The target is a GST C-terminal domain-containing protein from Microbulbifer.

Target sequence: MQFLAEQKPDAHLAPPVGSLAHYRLLEWLNFLSAEVHQLFKPLFWDGPEDEKKQARDSLVRRFDYIEKHLNKDYLMGDEFSVADAYLYVLSRWLEAQQFDMSQWPKLQAYQERMAQRPSVKQALQEEEI

Starting binder sequence: MPKISKKMKRILKLSYDIVKEFIQEIKEKIAKGNASEEERVALKLLEIMKKDLEEILKKIDEN

In silico complex, binder last:
């Protein structure tokens, strides 16, 4: 019975809807961790300038992709998800590495929305010395 | 060595504090039995990011 499957959203009984959103969220988490996060590492450590330039060019392409997909308030849509916690941190690292943020206006608006969340507000206030 | 600006240090320390806050939020959901599979995956990834930030911040403080 299809109705019964939809009544257990945290179990296999609602696989079509939960499974798609579940896989999309995990795909975002994998993309952010395995591709974007790793590209910052050459920029924080000593190493060849060619590797740093390649990492910077690759980060631009990755954030262009993210920008294209920020069509709602959050990465997965109208509601916050754990992917946004990860994305927000990485987006601040662009500023730390002095990227021109004006090339990503949706990401900038996103950063302002995330800054209003209680946990982010708390962290921002503690680091204003 | 790239020059480490005061703004860069502040943003990295902010990142560390933000990661800690989100880790705490997920751990609280786990304790209440309310954490999703995705949140459990994100916790593992945030713990890795936290460790990387600790290493970065340690290097900055040594320089």
């Amino acid at each position: 019975m299809q109705f019964l499957a939809e009544q257990k959203p945290d179990a296999h009984l609602a696989p079509p809807v939960g499974s798609l959103a579940h896989y999309r969220l995990l795909e975002w988490l994998n993309f952010l961790s395995a591709e974007v996060h790793q590209l910052f590492k050459p920029l924080f450590w000593d190493g060849p300038e060619d590797e740093k330039k390649q990492a910077r060019d690759s980060l631009v392409r990755r954030f262009d992709y993210i920008e294209k997909h920020l069509n709602k308030d959050y990465l997965m849509g109208d509601e916050f998800s754990v992917a946004d916690a990860y994305l927000y941190v990485l987006s601040r690292w662009l500023e730390a590495q002095q990227f021109d943020m004006s090339q990503w206006p949706k990401l900038q608006a996103y950063q302002e929305r995330m800054a209003q969340r209680p946990s982010v507000k708390q962290a921002l206030q503690e680091e204003e010395i | 060595m790239p020059k480490i600006s005061k703004k860069m240090k502040r943003i990295l320390k902010l990142s560390y504090d933000i990661v800690k806050e989100f880790i705490q939020e997920i751990k609280e959901k786990i304790a209440k039995g309310n954490a999703s599979e995705e949140e459990r995956v994100a916790l593992k990834l945030l713990e890795i990011m936290k460790k990387d930030l600790e290493e970065i911040l340690k290097k900055i403080d040594e320089n």

All structures and binding outcomes here are computed predictions, and none has been measured in the lab.

## Mutant 1: I11Q

On the binder's first helix, I11 rests against the target's R92, E95 and A96, so what does the polar swap I11Q do? It scores level with the starting design, which remains the reference, the best design so far. Glutamine keeps A96 and hydrogen-bonds to R92, perhaps making up for the lost hydrophobic contact.

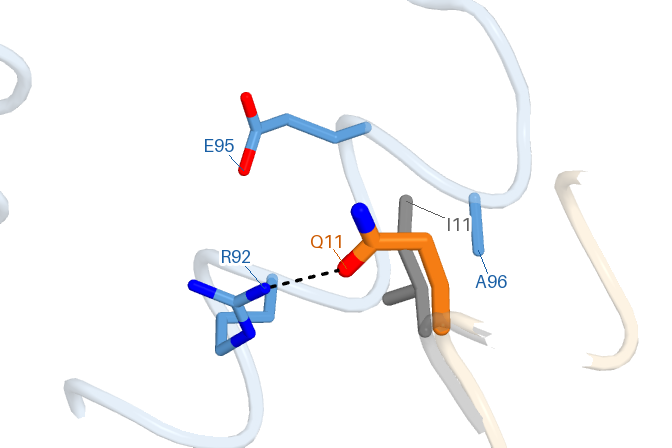
I11Q beside target R92, E95 and A96, with the old side chain gray, the new one orange and target residues blue. Here and below, any dashes link polar atoms that lie close in one sampled model; a bond that most other predictions lack is treated as absent in the text.

## Mutant 2: I11R

Does I11R, which brings a positive charge to the same patch, fare differently? Computed binding again holds steady, and I11 stays. Arginine lies along target E95 and A96 and hydrogen-bonds to the E95 backbone. The site seems to accept both polar and nonpolar side chains.

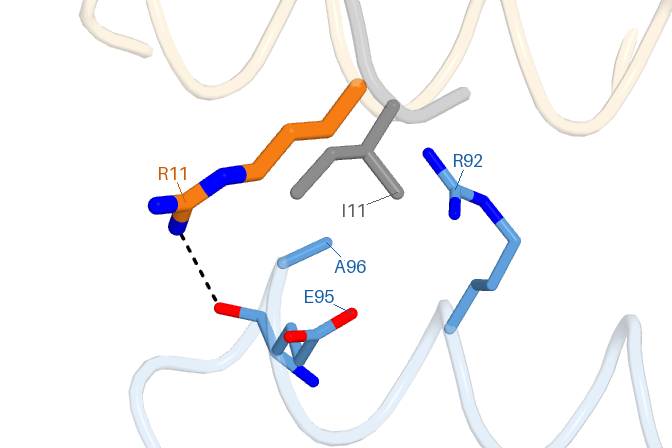
I11R with target R92, E95 and A96.

## Mutant 3: D52S

On the binder's second helix, D52 hydrogen-bonds to target H37 and forms a salt bridge with K41. How does D52S fare? It is predicted to bind worse and is dropped. The mutant's placement is too uncertain to read contacts from, but an uncharged serine cannot form that salt bridge, which may explain the loss.

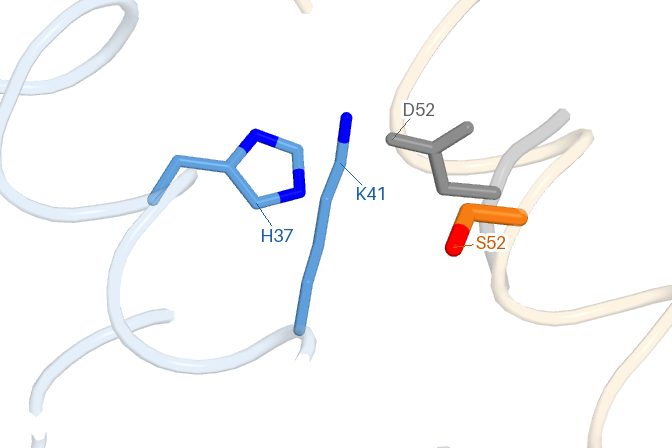
D52S with target H37 and K41.

## Mutant 4: R10K

Binder R10 forms a salt bridge with target E128, so what follows from R10K, which keeps the charge? Predicted binding hardly moves, and the reference stands. Lysine touches target I129 instead, suggesting that the salt bridge contributes little.

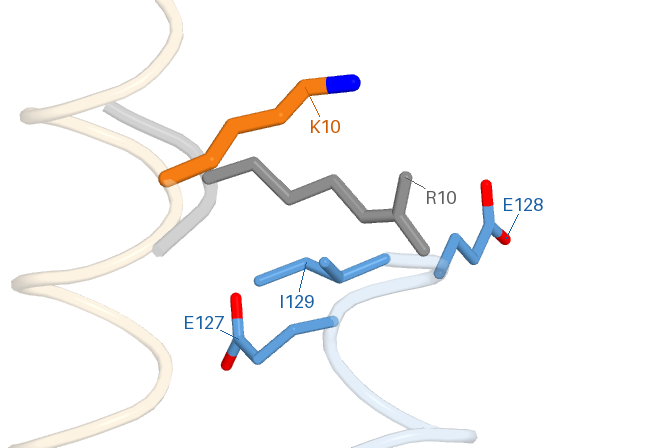
R10K with target E127, E128 and I129.

## Mutant 5: E21V

E21, on the first helix, touches target S119 and sits near the similarly charged E126. What is the effect of E21V? The swap is predicted to strengthen binding, and this mutant becomes the reference. Valine keeps the S119 contact without the negative charge, so relief of repulsion is the likely reason. The gain comes even though binder D52 loses its salt bridge in this model.

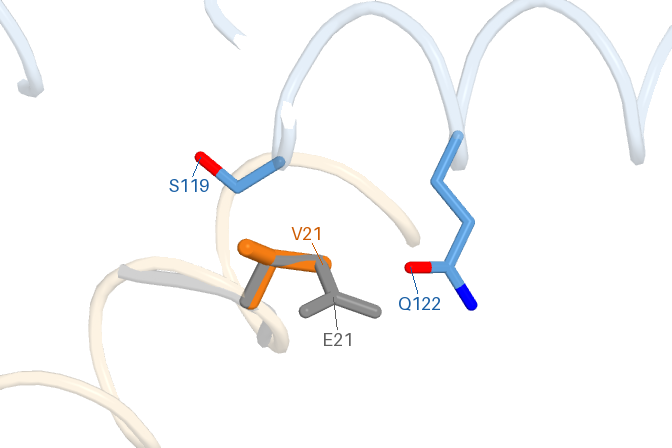
E21V with target S119 and Q122.

## Mutant 6: D17R

One helical turn away, binder D17 touches target E127 and lies close to the negative charges of both E126 and E127. What does reversing its charge with D17R do? Computed binding goes up, and R17 joins V21 in the reference. Arginine reaches both glutamates and hydrogen-bonds to the E126 backbone, probably turning repulsion into attraction. The salt bridge from binder D52 to target K41 also returns.

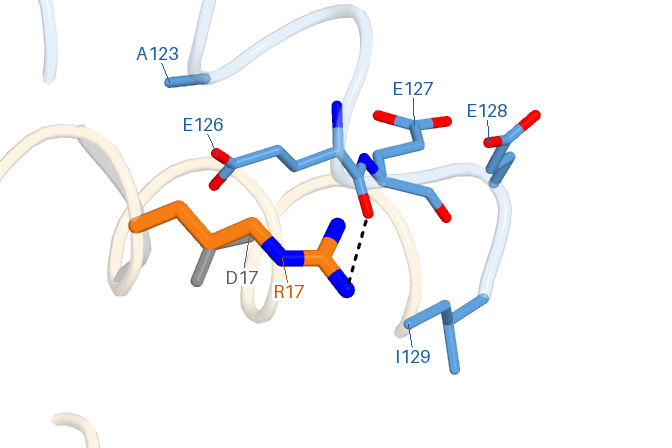
D17R with target A123, E126, E127 and E128.

## Mutant 7: L14A

Binder L14 nestles against target A123 and L124, so what comes of trimming it with L14A? The mutant scores above the reference and replaces it. Alanine touches target E127. The contacts do not explain the gain, though a smaller side chain may let the helix settle more comfortably.

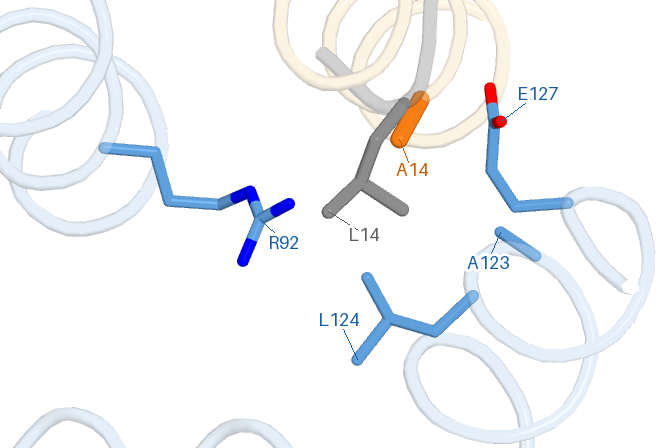
L14A with target A123, L124 and E127.

## Mutant 8: K13R

K13, on the first helix, has no consistent partner on the target. Does K13R matter? It is computed to be neutral and is not kept. Arginine finds no lasting partner either, as expected for a position outside the interface.

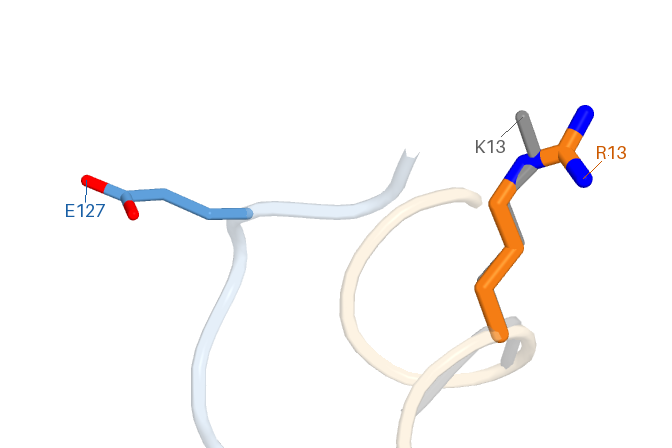
K13R with target E127.

## Mutant 9: L45V

In the middle of the second helix, L45 fits against target L29, S33 and Y86. How does L45V compare? It is computed to be unfavorable, so leucine stays. The shorter valine keeps S33 and Y86 but misses L29, probably leaving a hydrophobic gap. Elsewhere, binder E25 and I26 lose their contacts with target S119 and V82.

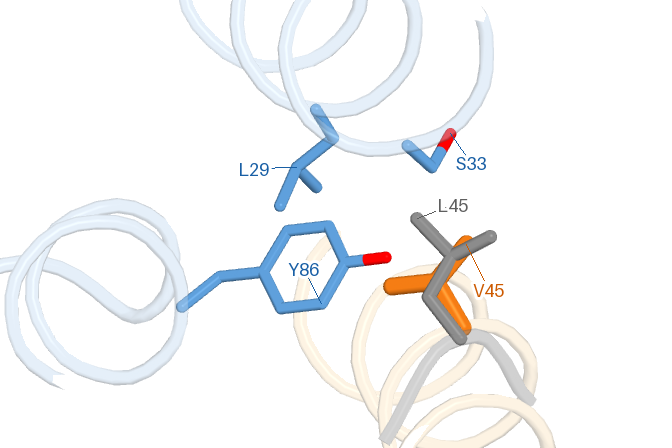
L45V with target L29, S33 and Y86.

## Mutant 10: I18A

Binder I18 leans on target Y88 and V89, so what happens with I18A? The mutant scores about the same as the reference, which is retained. Alanine only grazes target A123, while binder L12 and R17 pick up contacts with target A96 and A123. These may offset the loss.

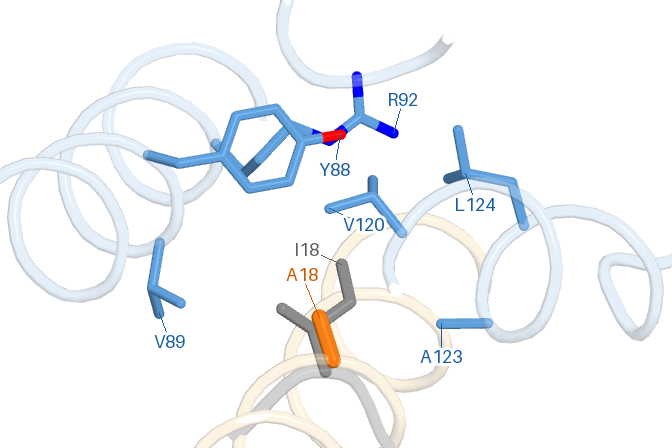
I18A with target Y88, V89 and A123.

## Mutant 11: E38D

Early in the second helix, E38 hydrogen-bonds to target H22 and lies across H22, L25 and L26. What does shortening it with E38D do? Computed binding goes down, and the swap is discarded. Aspartate preserves the charge and the hydrogen bond but no longer reaches L26, so glutamate's extra length probably matters.

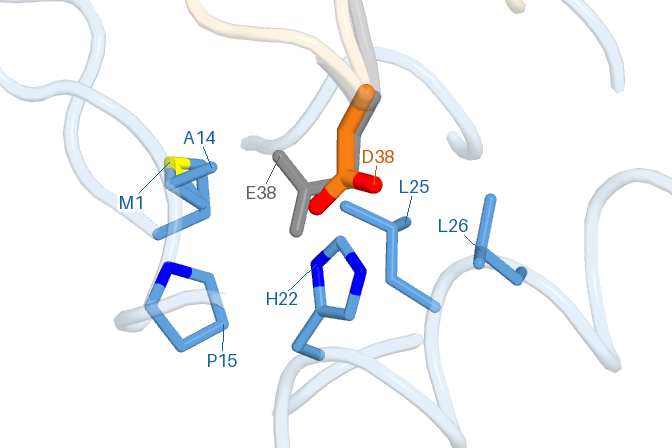
E38D with target H22, L25 and L26.

## Mutant 12: L53A

L53, on the second helix, presses against target W93. What is the result of L53A? This mutant is predicted to bind better and becomes the reference, carrying V21, R17 and A14 with it. Alanine only brushes W93, and binder S15 loses its hydrogen bond to that ring. However, binder I56 now reaches W93, while L12 and I18 gain target A96 and V120. Removing bulk may allow a closer overall fit.

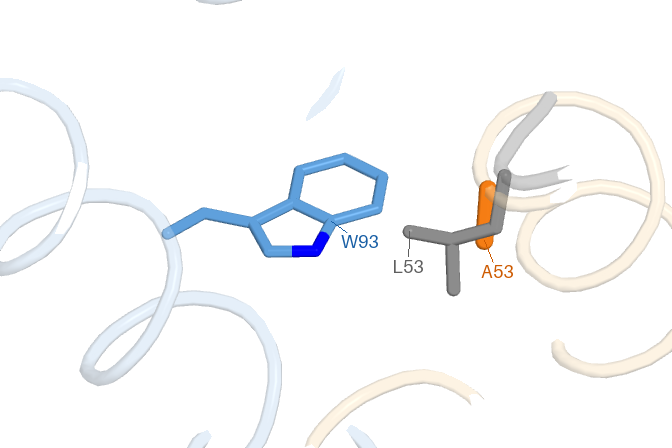
L53A with target W93.

## Mutant 13: K59R

Near the end of the second helix, K59 lies against target W45, so does K59R make a difference? Predicted binding is essentially unchanged, and lysine stays. Arginine also rests on W45, and either long, positive side chain seems to suit the aromatic ring.

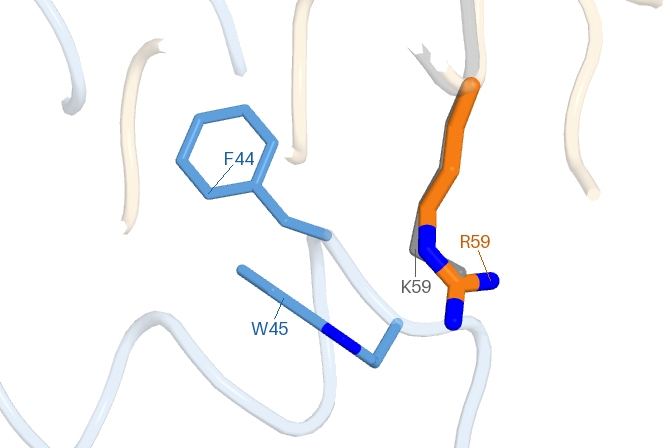
K59R with target F44 and W45.

## Mutant 14: V21A

Binder V21 contacts target S119. What does trimming it with V21A do? The mutant scores on a par with the reference, which keeps valine. Alanine makes only faint contact with S119, supporting the idea that the earlier gain here comes from removing glutamate's charge.

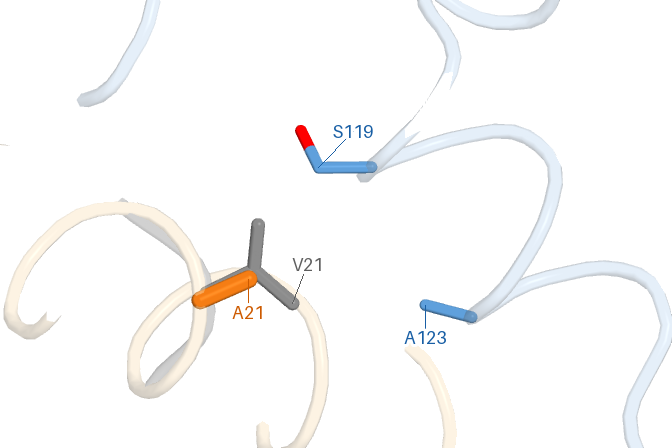
V21A with target S119 and A123.

## Mutant 15: S15M

In the reference, binder S15 just skims target V89, R92 and W93. How does the larger side chain of S15M fare? Computed binding stays about where it is, and the swap is not adopted. Methionine settles against target Y88, V89 and R92, but binder R17 and E25 lose hydrogen bonds to the target, so gains and losses may cancel.

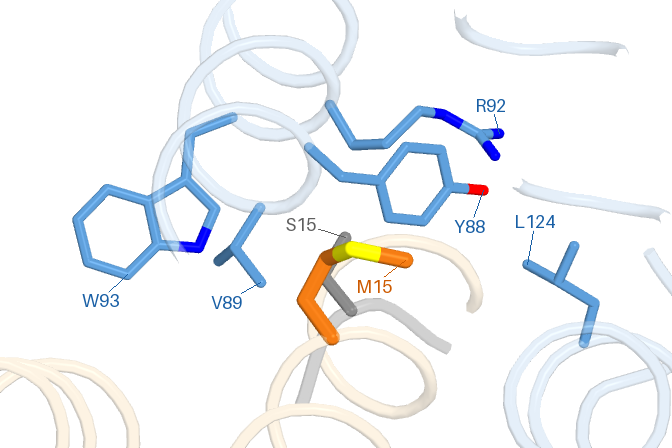
S15M with target Y88, V89, R92 and W93.

## Mutant 16: E39D

Binder E39 touches target V82, so what follows from shortening it with E39D? The swap neither strengthens nor weakens predicted binding appreciably, and E39 remains. Aspartate scarcely reaches V82, suggesting that this contact is a minor one.

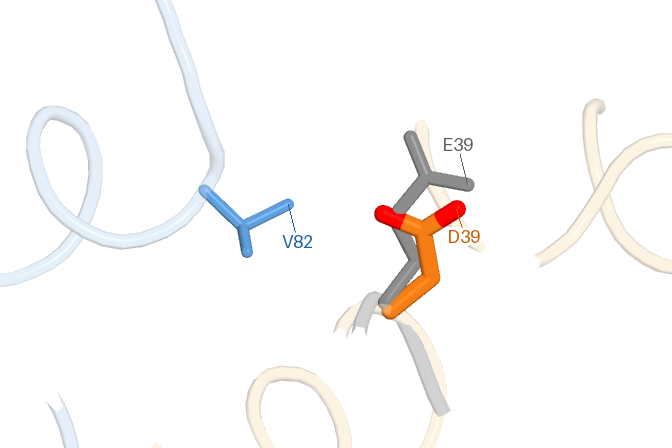
E39D with target V82.

## Mutant 17: I48T

I48, on the second helix, makes only glancing contact with target H37. What does the polar swap I48T do? It scores much like the reference and is left out. Threonine's contact with H37 is just as faint, so little seems to be at stake here.

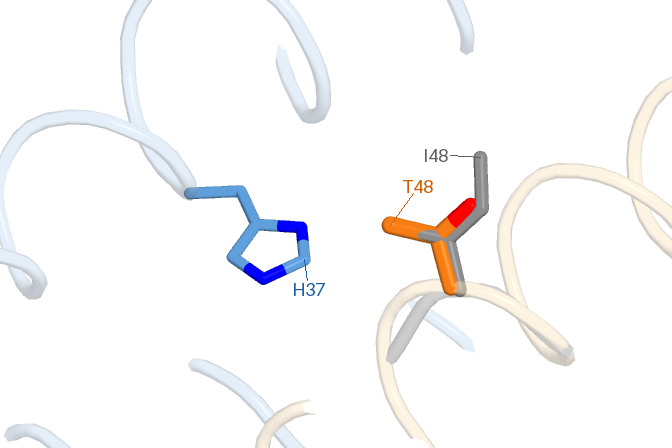
I48T with target H37.

## Mutant 18: K13H

Binder K13 still lacks a regular partner on the target, so does K13H change anything? The mutant is predicted to bind about as well as the reference, which stands. Like lysine and arginine, histidine stays out of lasting contact.

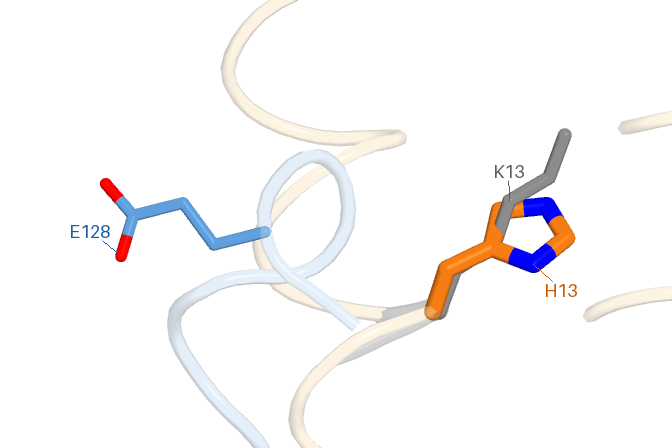
K13H with target E128.

## What this target wants

The best design is the reference from mutant 12. It carries L14A, D17R, E21V and L53A, and is predicted to bind far better than the start, with a confidently modelled interface.

Final binder sequence: MPKISKKMKRILKASYRIVKVFIQEIKEKIAKGNASEEERVALKLLEIMKKDAEEILKKIDEN

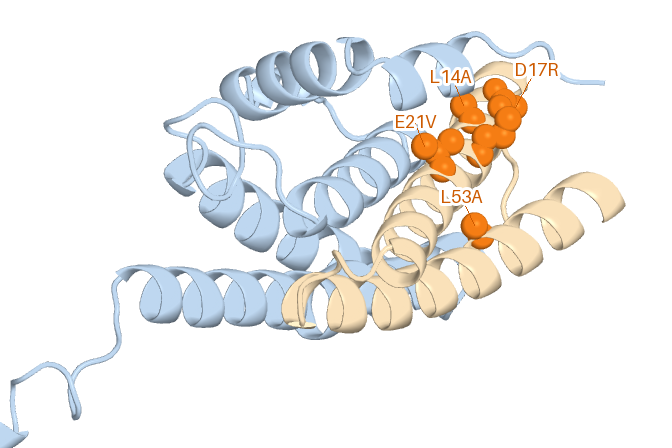
The whole final complex, with the target pale blue, the binder pale orange and side chains that differ from the start as orange spheres.

The predictions favor two helices laying hydrophobic side chains across the target's helical face. Binder L45 covers target L29, S33 and Y86, and leucine is preferred to the shorter valine. Binder F22 meets target F80, A85 and V120, M49 meets Y86, V89, L90 and W93, and I56 meets F44, W45 and W93. These three look central, though no swap tests them.

Polar anchors flank this core. The predictions favor glutamate at binder position 38, long enough to span target H22 and L26, and aspartate at 52, facing target H37 and K41. Near the target's acidic E126 and E127, they favor arginine at binder position 17 and an uncharged residue at 21.

Extra bulk is not always rewarded: alanine scores above leucine at binder positions 14 and 53, while 10, 11, 13, 15, 18, 39, 48 and 59 tolerate the swaps tried. The predictions argue against negative charges near E126, large side chains at 14 and 53, and shortening the side chains at 38, 45 and 52.